# Editing a nanobody against a Bordetella avium porin

Target, a porin from Bordetella avium (possibly one domain of it): MSQKFKSSFTINATVPVGAVSSAMVGWSISRASSGFSNAYNLEKRQQNIYSAGYSYNLSKRTSLYAIGAYSTGFAFQNVRGQQVIVGLDHSF

Starting nanobody (VHH): EVQLVESGGGLVQAGGSLGLSCSASGLEYYLDPMGWYRQAPGKQREFVARIIANIHQRYADTVKGRFTISRDNAKNTVYLQMNSLKPEDTAVYYCSSRTPSGVTYWGQGTLVTVSS

A model of the two together, with the target as the first chain:
């Protein structure tokens, strides 16, 4: 269903922490369409996703990261609740 | 189980702009890394841009400042806005996603042609 959200909005920011690392925060908000809300019997039409993370540059093309996110409101595609990821981001 | 569908490719004049989108299903979409790669004829597939969650972006040096990756986590969609296009940007552009288990999924690609 391509029309499951009526609108969505994202704000994020990255703040340098020293020469080689950054802290990152983000907030996404989405509102379910009337059709989606009715089809799934949602009590809330709004989903929020709050994200925070940290990255450390090992080189110009490689960084380590840890990012956590927390979602509230309706659940879709298992994005509800807490999620955390750590990893390595390398551009070849 | 994971499916990625690109759209937005086409023919554009040098100096122009084009927006690509990639619709994903089957992902934990707000943390899973998603990105774009491209492959020109006779060349290896090369990295273009990657976004992790909605807060961490990385770009290839050749596109930095001209391309912008963004993601709408609620819509399971990642976008690539390409500005100031050059003939060298002509390629098939592929959307990619990596699951927490380490499996990488690819879309079928969308052709971007930049004419001089």
């Amino acid at each position: 269903m391509s029309q499951k959200f009526k609108s969505s909005f994202t704000i994020n920011a990255t703040v340098p922490v020293g020469a080689v690392s950054s802290a990152m925060v983000g907030w996404s908000i989405s509102r379910a369409s009337s059709g989606f809300s009715n089809a799934y019997n949602l009590e809330k039409r709004q989903q929020n996703i709050y994200s925070a993370g940290y990255s450390y540059n090992l080189s110009k093309r490689t960084s380590l990261y840890a990012i956590g996110a927390y979602s509230t409101g309706f659940a879709f595609q298992n994005v509800r609740g807490q999620q955390v990821i750590v990893g390595l981001d390398h551009s070849f | 189980e994971v499916q990625l569908v690109e759209s937005g490719g086409g023919l554009v004049q040098a100096g122009g702009s084009l927006g690509l989108s990639c619709s994903a299903s089957g992902l934990e979409y707000y943390l899973d890394p998603m990105g774009w790669y491209r492959q020109a004829p006779g060349k290896q597939r090369e990295f273009v841009a990657r976004i992790i969650a909605n807060i961490h972006q990385r770009y290839a040096d050749t596109v930095k400042g001209r391309f912008t990756i963004s993601r709408d986590n609620a819509k399971n969609t990642v976008y690539l806005q390409m500005n100031s296009l050059k003939p060298e940007d002509t390629a098939v552009y592929y959307c990619s996603s990596r699951t927490p288990s380490g499996v990488t999924y690819w879309g079928q690609g969308t052709l971007v042609t930049v004419s001089s």

The modelled site lay mainly on the porin's strands. In the binder's CDR1, Tyr30 and Leu31 covered a largely hydrophobic patch including target Ile49, Ala69, Val79 and Ile85. In CDR2, Ile55 sat among target Met24, Val25 and Ile67, while binder Arg50, His56 and Arg58 converged on target Asp89. Residues are numbered sequentially along each chain, not by an antibody scheme.

Nothing was measured in a laboratory: all structures and outcomes came from computational prediction. A script chose the edits, and each candidate was compared with its parent, the best design up to that point.

## Y30F, I52V and I55V

With Y30F, I52V and I55V, the candidate ranked level with its parent and was not kept. Binder Phe30 retained the tyrosine's packing partners and added a backbone hydrogen bond to target Gln83. Both shorter valines still reached target Ile67, so the trimming apparently preserved the main hydrophobic contacts.

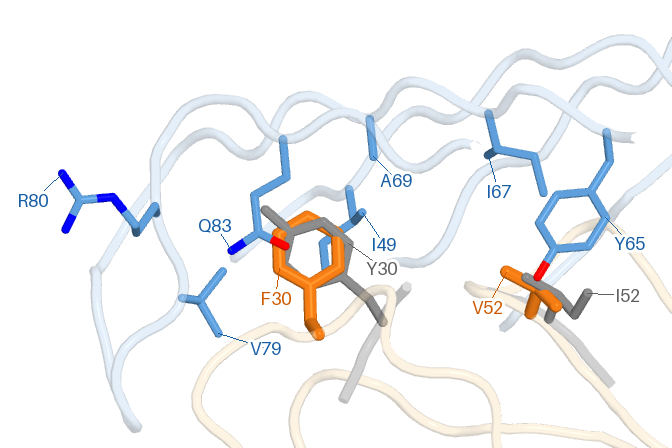
Y30F and I52V, with old side chains in gray, new ones in orange, and target residues including Ile49, Tyr65 and Gln83 in blue. In every panel, a dashed line is a polar contact in that particular model; the text goes by what most predictions agree on, which may be fewer bonds.

## R50T, N54Y and H56R

Combining R50T, N54Y and H56R left the ranking about the same, and the parent stayed. The salt bridge to target Asp89 passed from binder position 50 to Arg56, while Tyr54 spread across target Gly26, Trp27 and Ser28. Gains may have offset losses, which included the backbone hydrogen bond to target Asn12.

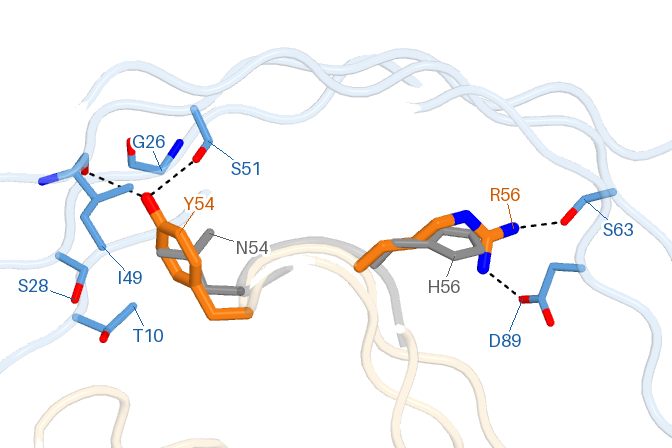
N54Y and H56R near target Gly26, Ser28, Ser63 and Asp89.

## Y30L, I55N and H56Y

The candidate carrying Y30L, I55N and H56Y tied with the parent and was set aside. Binder Leu30 kept most of the tyrosine's contacts. Polar Asn55 exchanged hydrophobic packing for a hydrogen bond to target Ser51, whereas Tyr56 extended to target Ser55, Tyr65 and Ile67, possibly compensating.

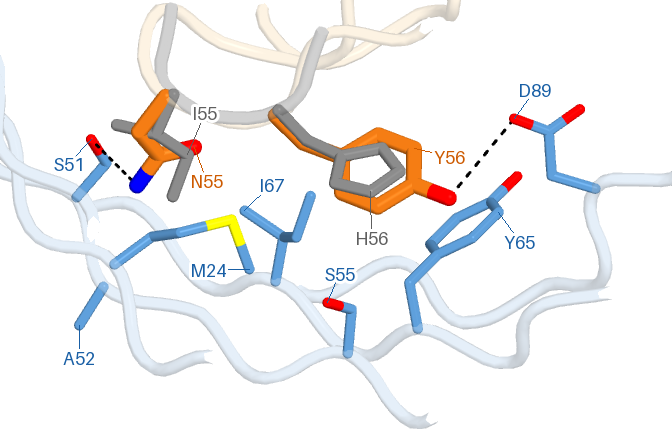
I55N and H56Y beside target Met24, Ser51, Tyr65 and Asp89.

## E28T, P33L and I55V

E28T, P33L and I55V together ranked worse and were dropped. In the parent, binder Glu28 and Pro33 only grazed the target, while Ile55 was well packed. The candidate could not be placed reliably, so its contacts offered no explanation, although losing a rigid proline might have altered CDR1's shape.

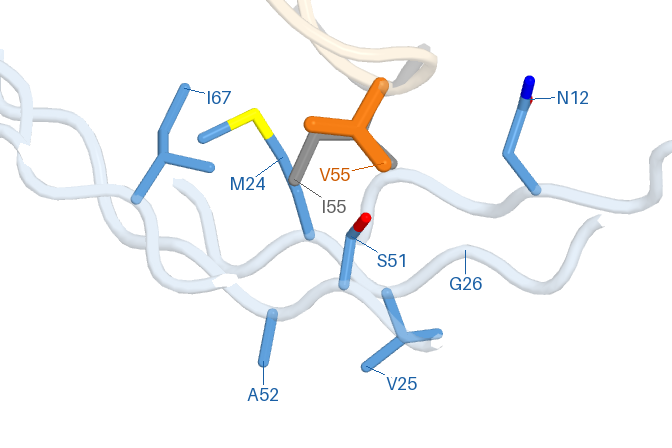
I55V with target Met24, Val25, Ser51 and Ile67.

## L31N, R50N and R58S

The ranking hardly moved with L31N, R50N and R58S, which were not retained. Binder Asn31 traded leucine's packing for a hydrogen bond to target Gln83. Asn50 and Ser58 replaced the salt bridges to target Asp89 with hydrogen bonds, suggesting that neutral donors could also serve this carboxylate.

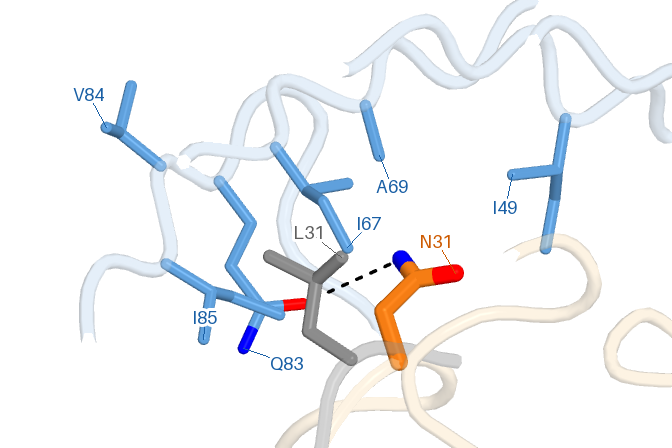
L31N among target Ala69, Gln83, Val84 and Ile85.

## L27I, R50E and R58Q

L27I, R50E and R58Q came out even with the parent, which remained in place. Binder Ile27 stayed peripheral, and Gln58 touched target Asp89 without a salt bridge. Glu50 brought a negative charge close to that same aspartate, yet the expected repulsion did not show in the ranking.

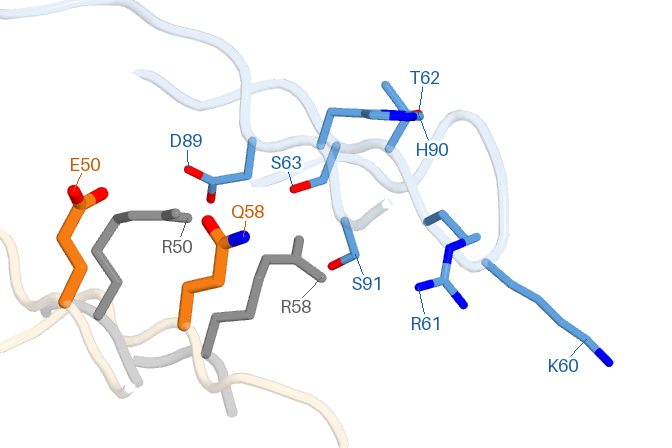
R58Q and R50E near target Lys60, Ser63 and Asp89.

## Y30F, I55V and H56Y

With Y30F, I55V and H56Y, the candidate ranked better and became the parent. Binder Tyr56 preserved histidine's hydrogen bond to target Asp89 and laid its larger ring against Ser55, Tyr65 and Ile67. Binder Phe30 and Val55 kept most of their predecessors' packing. Each edit had already appeared in a neutral candidate, so the gain may have depended on pairing the broader ring with intact hydrophobic contacts nearby.

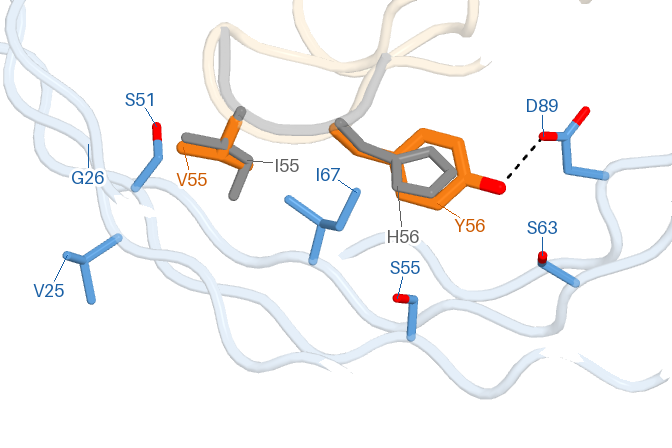
I55V and H56Y beside target Val25, Ser55, Ile67 and Asp89.

## Y29L, Y56F and R58Y

Y29L, Y56F and R58Y fell far behind in the prediction and were discarded. No dependable binding arrangement emerged. In the parent, binder Tyr29 had touched target Gln83, Tyr56 had hydrogen-bonded to target Asp89, and Arg58 to target Asn57 and Ser63. Disturbing these polar contacts together may have been too costly.

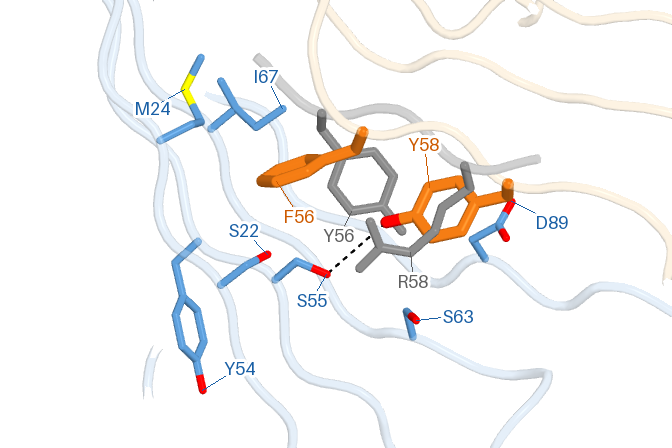
Y56F and R58Y with target Met24, Ser63 and Asp89.

## F30V, P33N and Y56I

The candidate with F30V, P33N and Y56I ranked far worse, leaving the parent unchanged. Its position on the porin was uncertain. Smaller branched side chains replaced two well-packed binder rings, and the proline that had met target Ile85 was gone. Any of these losses could have contributed.

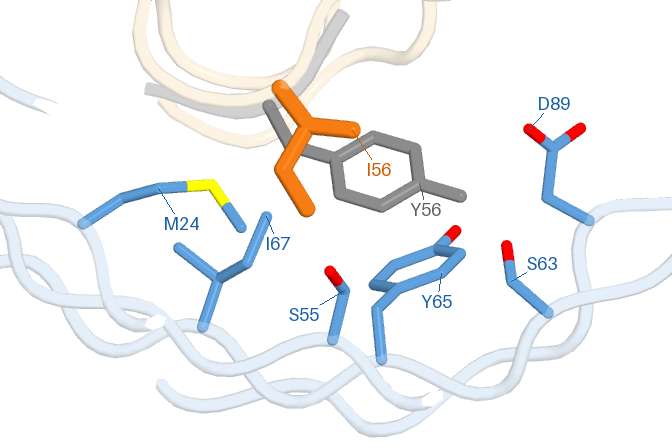
Y56I with target Met24, Tyr65, Ile67 and Asp89.

## L31F, R50K and Y56P

L31F, R50K and Y56P made no appreciable difference to the ranking and were not adopted. Binder Phe31 packed less widely than leucine and Pro56 scarcely reached the porin, though Lys50 maintained the salt bridge to target Asp89. The binder shifted, bringing its Gln57 onto target Tyr65 and Ile67, which perhaps made up for the missing tyrosine.

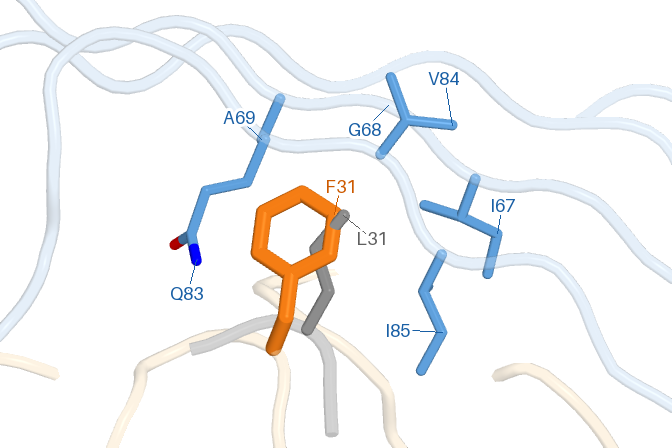
L31F among target Ile67, Ala69, Gln83 and Ile85.

## F30Y, R50D and R58L

Together, F30Y, R50D and R58L came out behind and were rejected. Binder Tyr30 still covered the hydrophobic patch, but Asp50 faced target Asp89 with a like charge, and Leu58 lost the hydrogen bonds to target Asn57 and Ser63. Because Glu50 had been tolerated earlier, the combined polar losses seemed a likelier cause than repulsion alone.

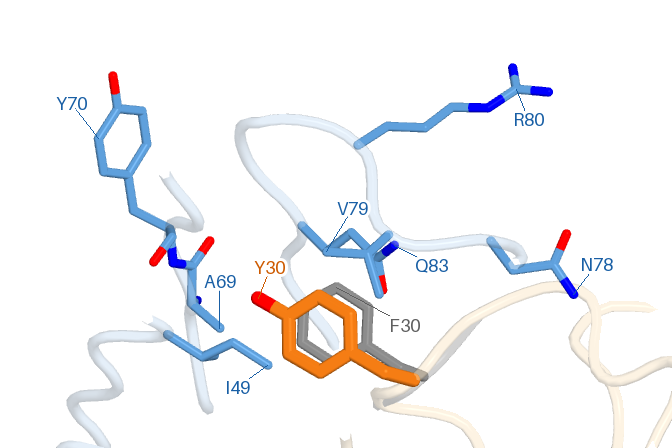
F30Y beside target Ile49, Ala69, Val79 and Gln83.

## F30T, Y56K and R98M

F30T, Y56K and R98M ranked worse than the parent and were not kept. Binder Lys56 formed a salt bridge with target Asp89, but Thr30 lost hold of the hydrophobic patch and Met98 lacked arginine's hydrogen bond to the backbone of target Leu88. The new charge pair apparently could not cover these losses.

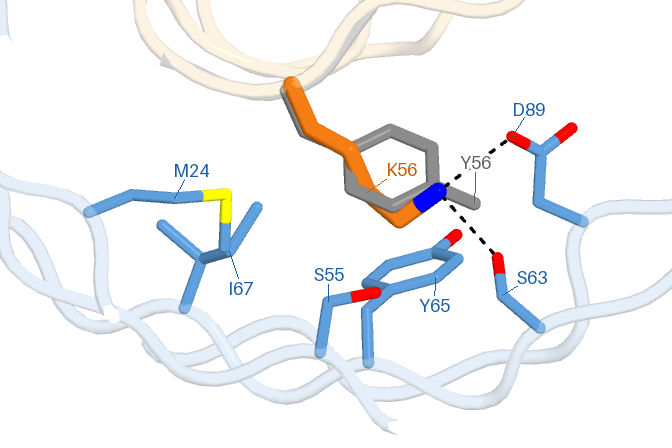
Y56K near target Met24, Ser63, Tyr65 and Asp89.

## Q57I

The single edit Q57I came out ahead in the prediction and was carried forward. Binder Gln57 had only brushed target Asn12, and Ile57 made no consistent contact, so the interface did not explain the gain. A β-branched residue may have favored the local backbone shape, but that remained conjecture.

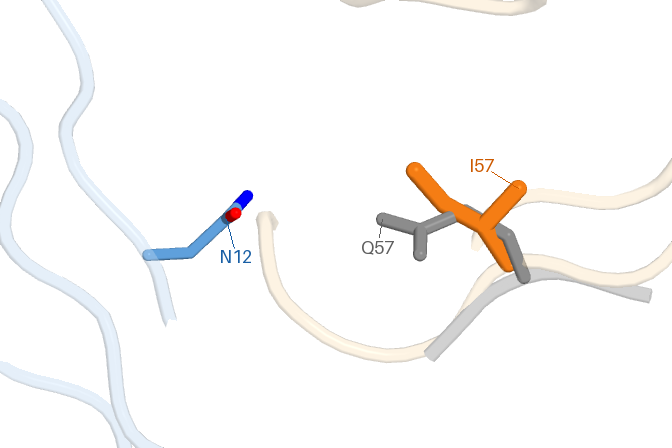
Q57I with target Asn12.

## E28D, L31T and N54D

Adding E28D, L31T and N54D gave a candidate that ranked better and became the new parent. Binder Asp28 remained peripheral, and Thr31 retained only the contact with target Ile85. Asp54 kept its packing against target Thr10 and its backbone hydrogen bond to Asn12, but lost the bonds to Ser28 and Ser51. These sparser contacts did not account for the improvement, and no edit could be credited separately.

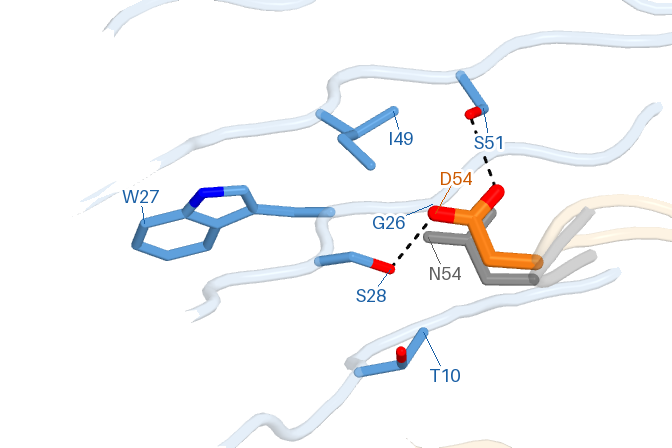
N54D near target Thr10, Ser28 and Ser51.

## F30Y, T31M and V55I

F30Y, T31M and V55I ranked alongside the parent and did not replace it. Binder Met31 reached target Ile67, Ala69 and Gln83, and Ile55 added target Ala52, but Tyr30 held on to target Ile49 alone. Packing seemed to have been redistributed without net benefit.

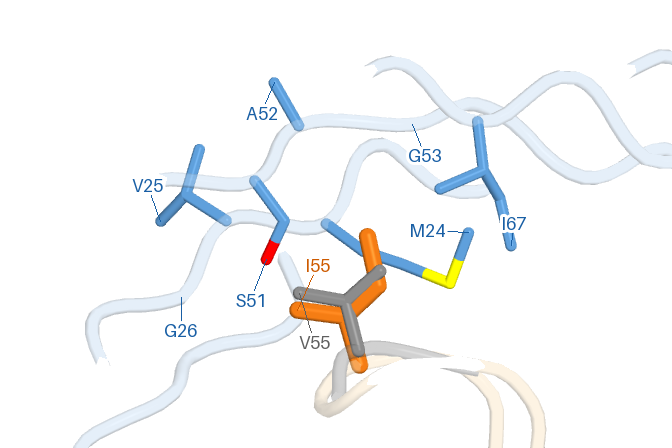
V55I among target Met24, Val25, Ala52 and Ile67.

## R50A, V55I and Y56S

With R50A, V55I and Y56S, the candidate came out far behind and was dropped. It had no reliable placement on the target. Isoleucine had been tolerated at binder position 55, which pointed toward the joint loss of Arg50 and Tyr56, both partners of target Asp89, as the likelier cause.

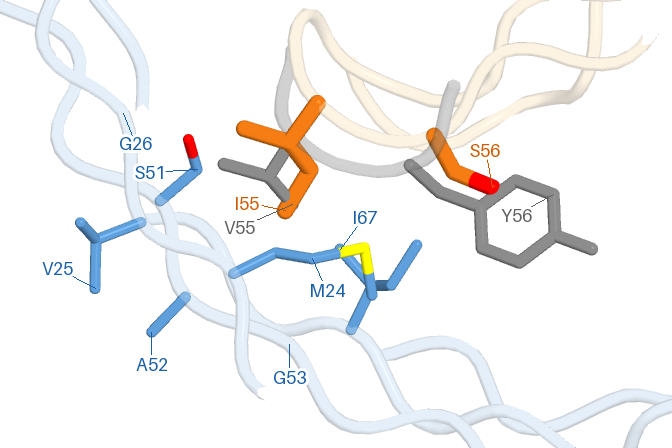
V55I and Y56S with target Met24, Val25, Ser51 and Ile67.

## F30Y, D54N and R98E

The combination of F30Y, D54N and R98E ranked far worse, and the parent stood. Binder Tyr30 lost target Val79 and Ile85, while Asn54 regained a hydrogen bond to target Ser28. Neither arginine nor glutamate at binder position 98 made lasting contact. Such modest changes did not explain so large a drop, though the charge reversal might have acted indirectly.

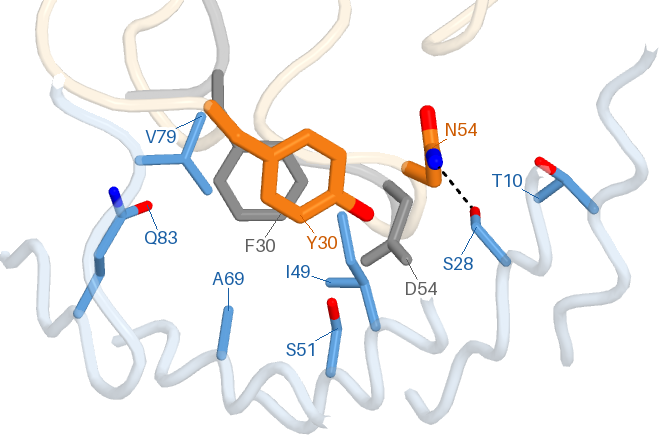
F30Y and D54N near target Thr10, Ser28, Ile49 and Ala69.

## F30G

On its own, F30G put the candidate far behind the parent, and it was discarded. Binder Phe30 had spanned target Ile49, Ala69, Val79 and Ile85, whereas glycine made no stable contact. Binder Arg50 also lost its hydrogen bond to the backbone of target His90, and Ala74 parted from target Phe76. The ring probably both covered the nonpolar patch and helped seat the wider interface.

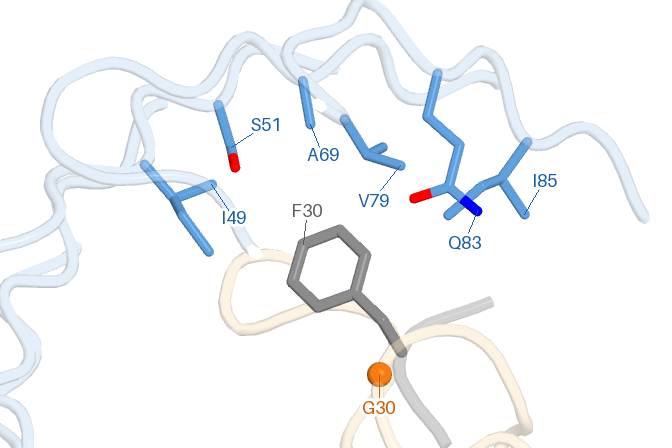
F30G beside target Ile49, Ala69, Val79 and Ile85.

## The design with E28D, Y30F, L31T, N54D, I55V, H56Y and Q57I

The best design carried these seven edits and ranked far better than the starting nanobody. Its interface was predicted with moderate confidence.

Final sequence: EVQLVESGGGLVQAGGSLGLSCSASGLDYFTDPMGWYRQAPGKQREFVARIIADVYIRYADTVKGRFTISRDNAKNTVYLQMNSLKPEDTAVYYCSSRTPSGVTYWGQGTLVTVSS

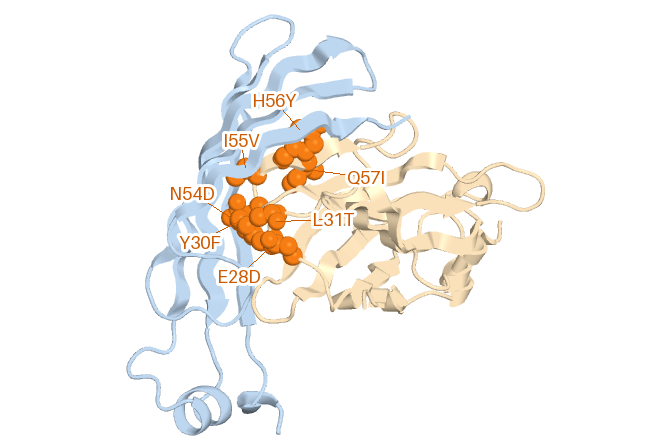
The whole final complex, with the target in pale blue, the binder in pale orange, and side chains that differ from the start as orange spheres.

## What the predictions favored against this porin

The predictions favored a large hydrophobic side chain at binder position 30, over target Ile49, Ala69, Val79 and Ile85. Phenylalanine served in the best design, and tyrosine and leucine were tolerated in some combinations. Glycine alone was very costly, and valine and threonine appeared only in candidates that ranked worse. In CDR2, nonpolar Ile52, Ala53 and Val55 gathered around target Ile67, with Val55 also reaching Met24 and Val25.

At binder position 56, tyrosine combined packing against target Met24 and Tyr65 with a hydrogen bond to Asp89. Most candidates that replaced it fell behind, although all carried other edits and one with proline held level in a shifted pose. Binder Arg50 supplied a salt bridge to target Asp89 but was often replaceable. Backbone hydrogen bonds from binder Asp54, Asn73 and Ala74 to target Asn12, Ser8 and Lys6, respectively, extended the interface, and Ile57 was favored despite lacking steady contact.

The changes to avoid, according to these predictions, were small side chains at binder position 30, the loss of Tyr56 together with the positive charge at 50 or 58, and, less certainly, replacement of Pro33 or Arg98. The favored binder covered both hydrophobic patches and kept a hydrogen-bond donor beside target Asp89.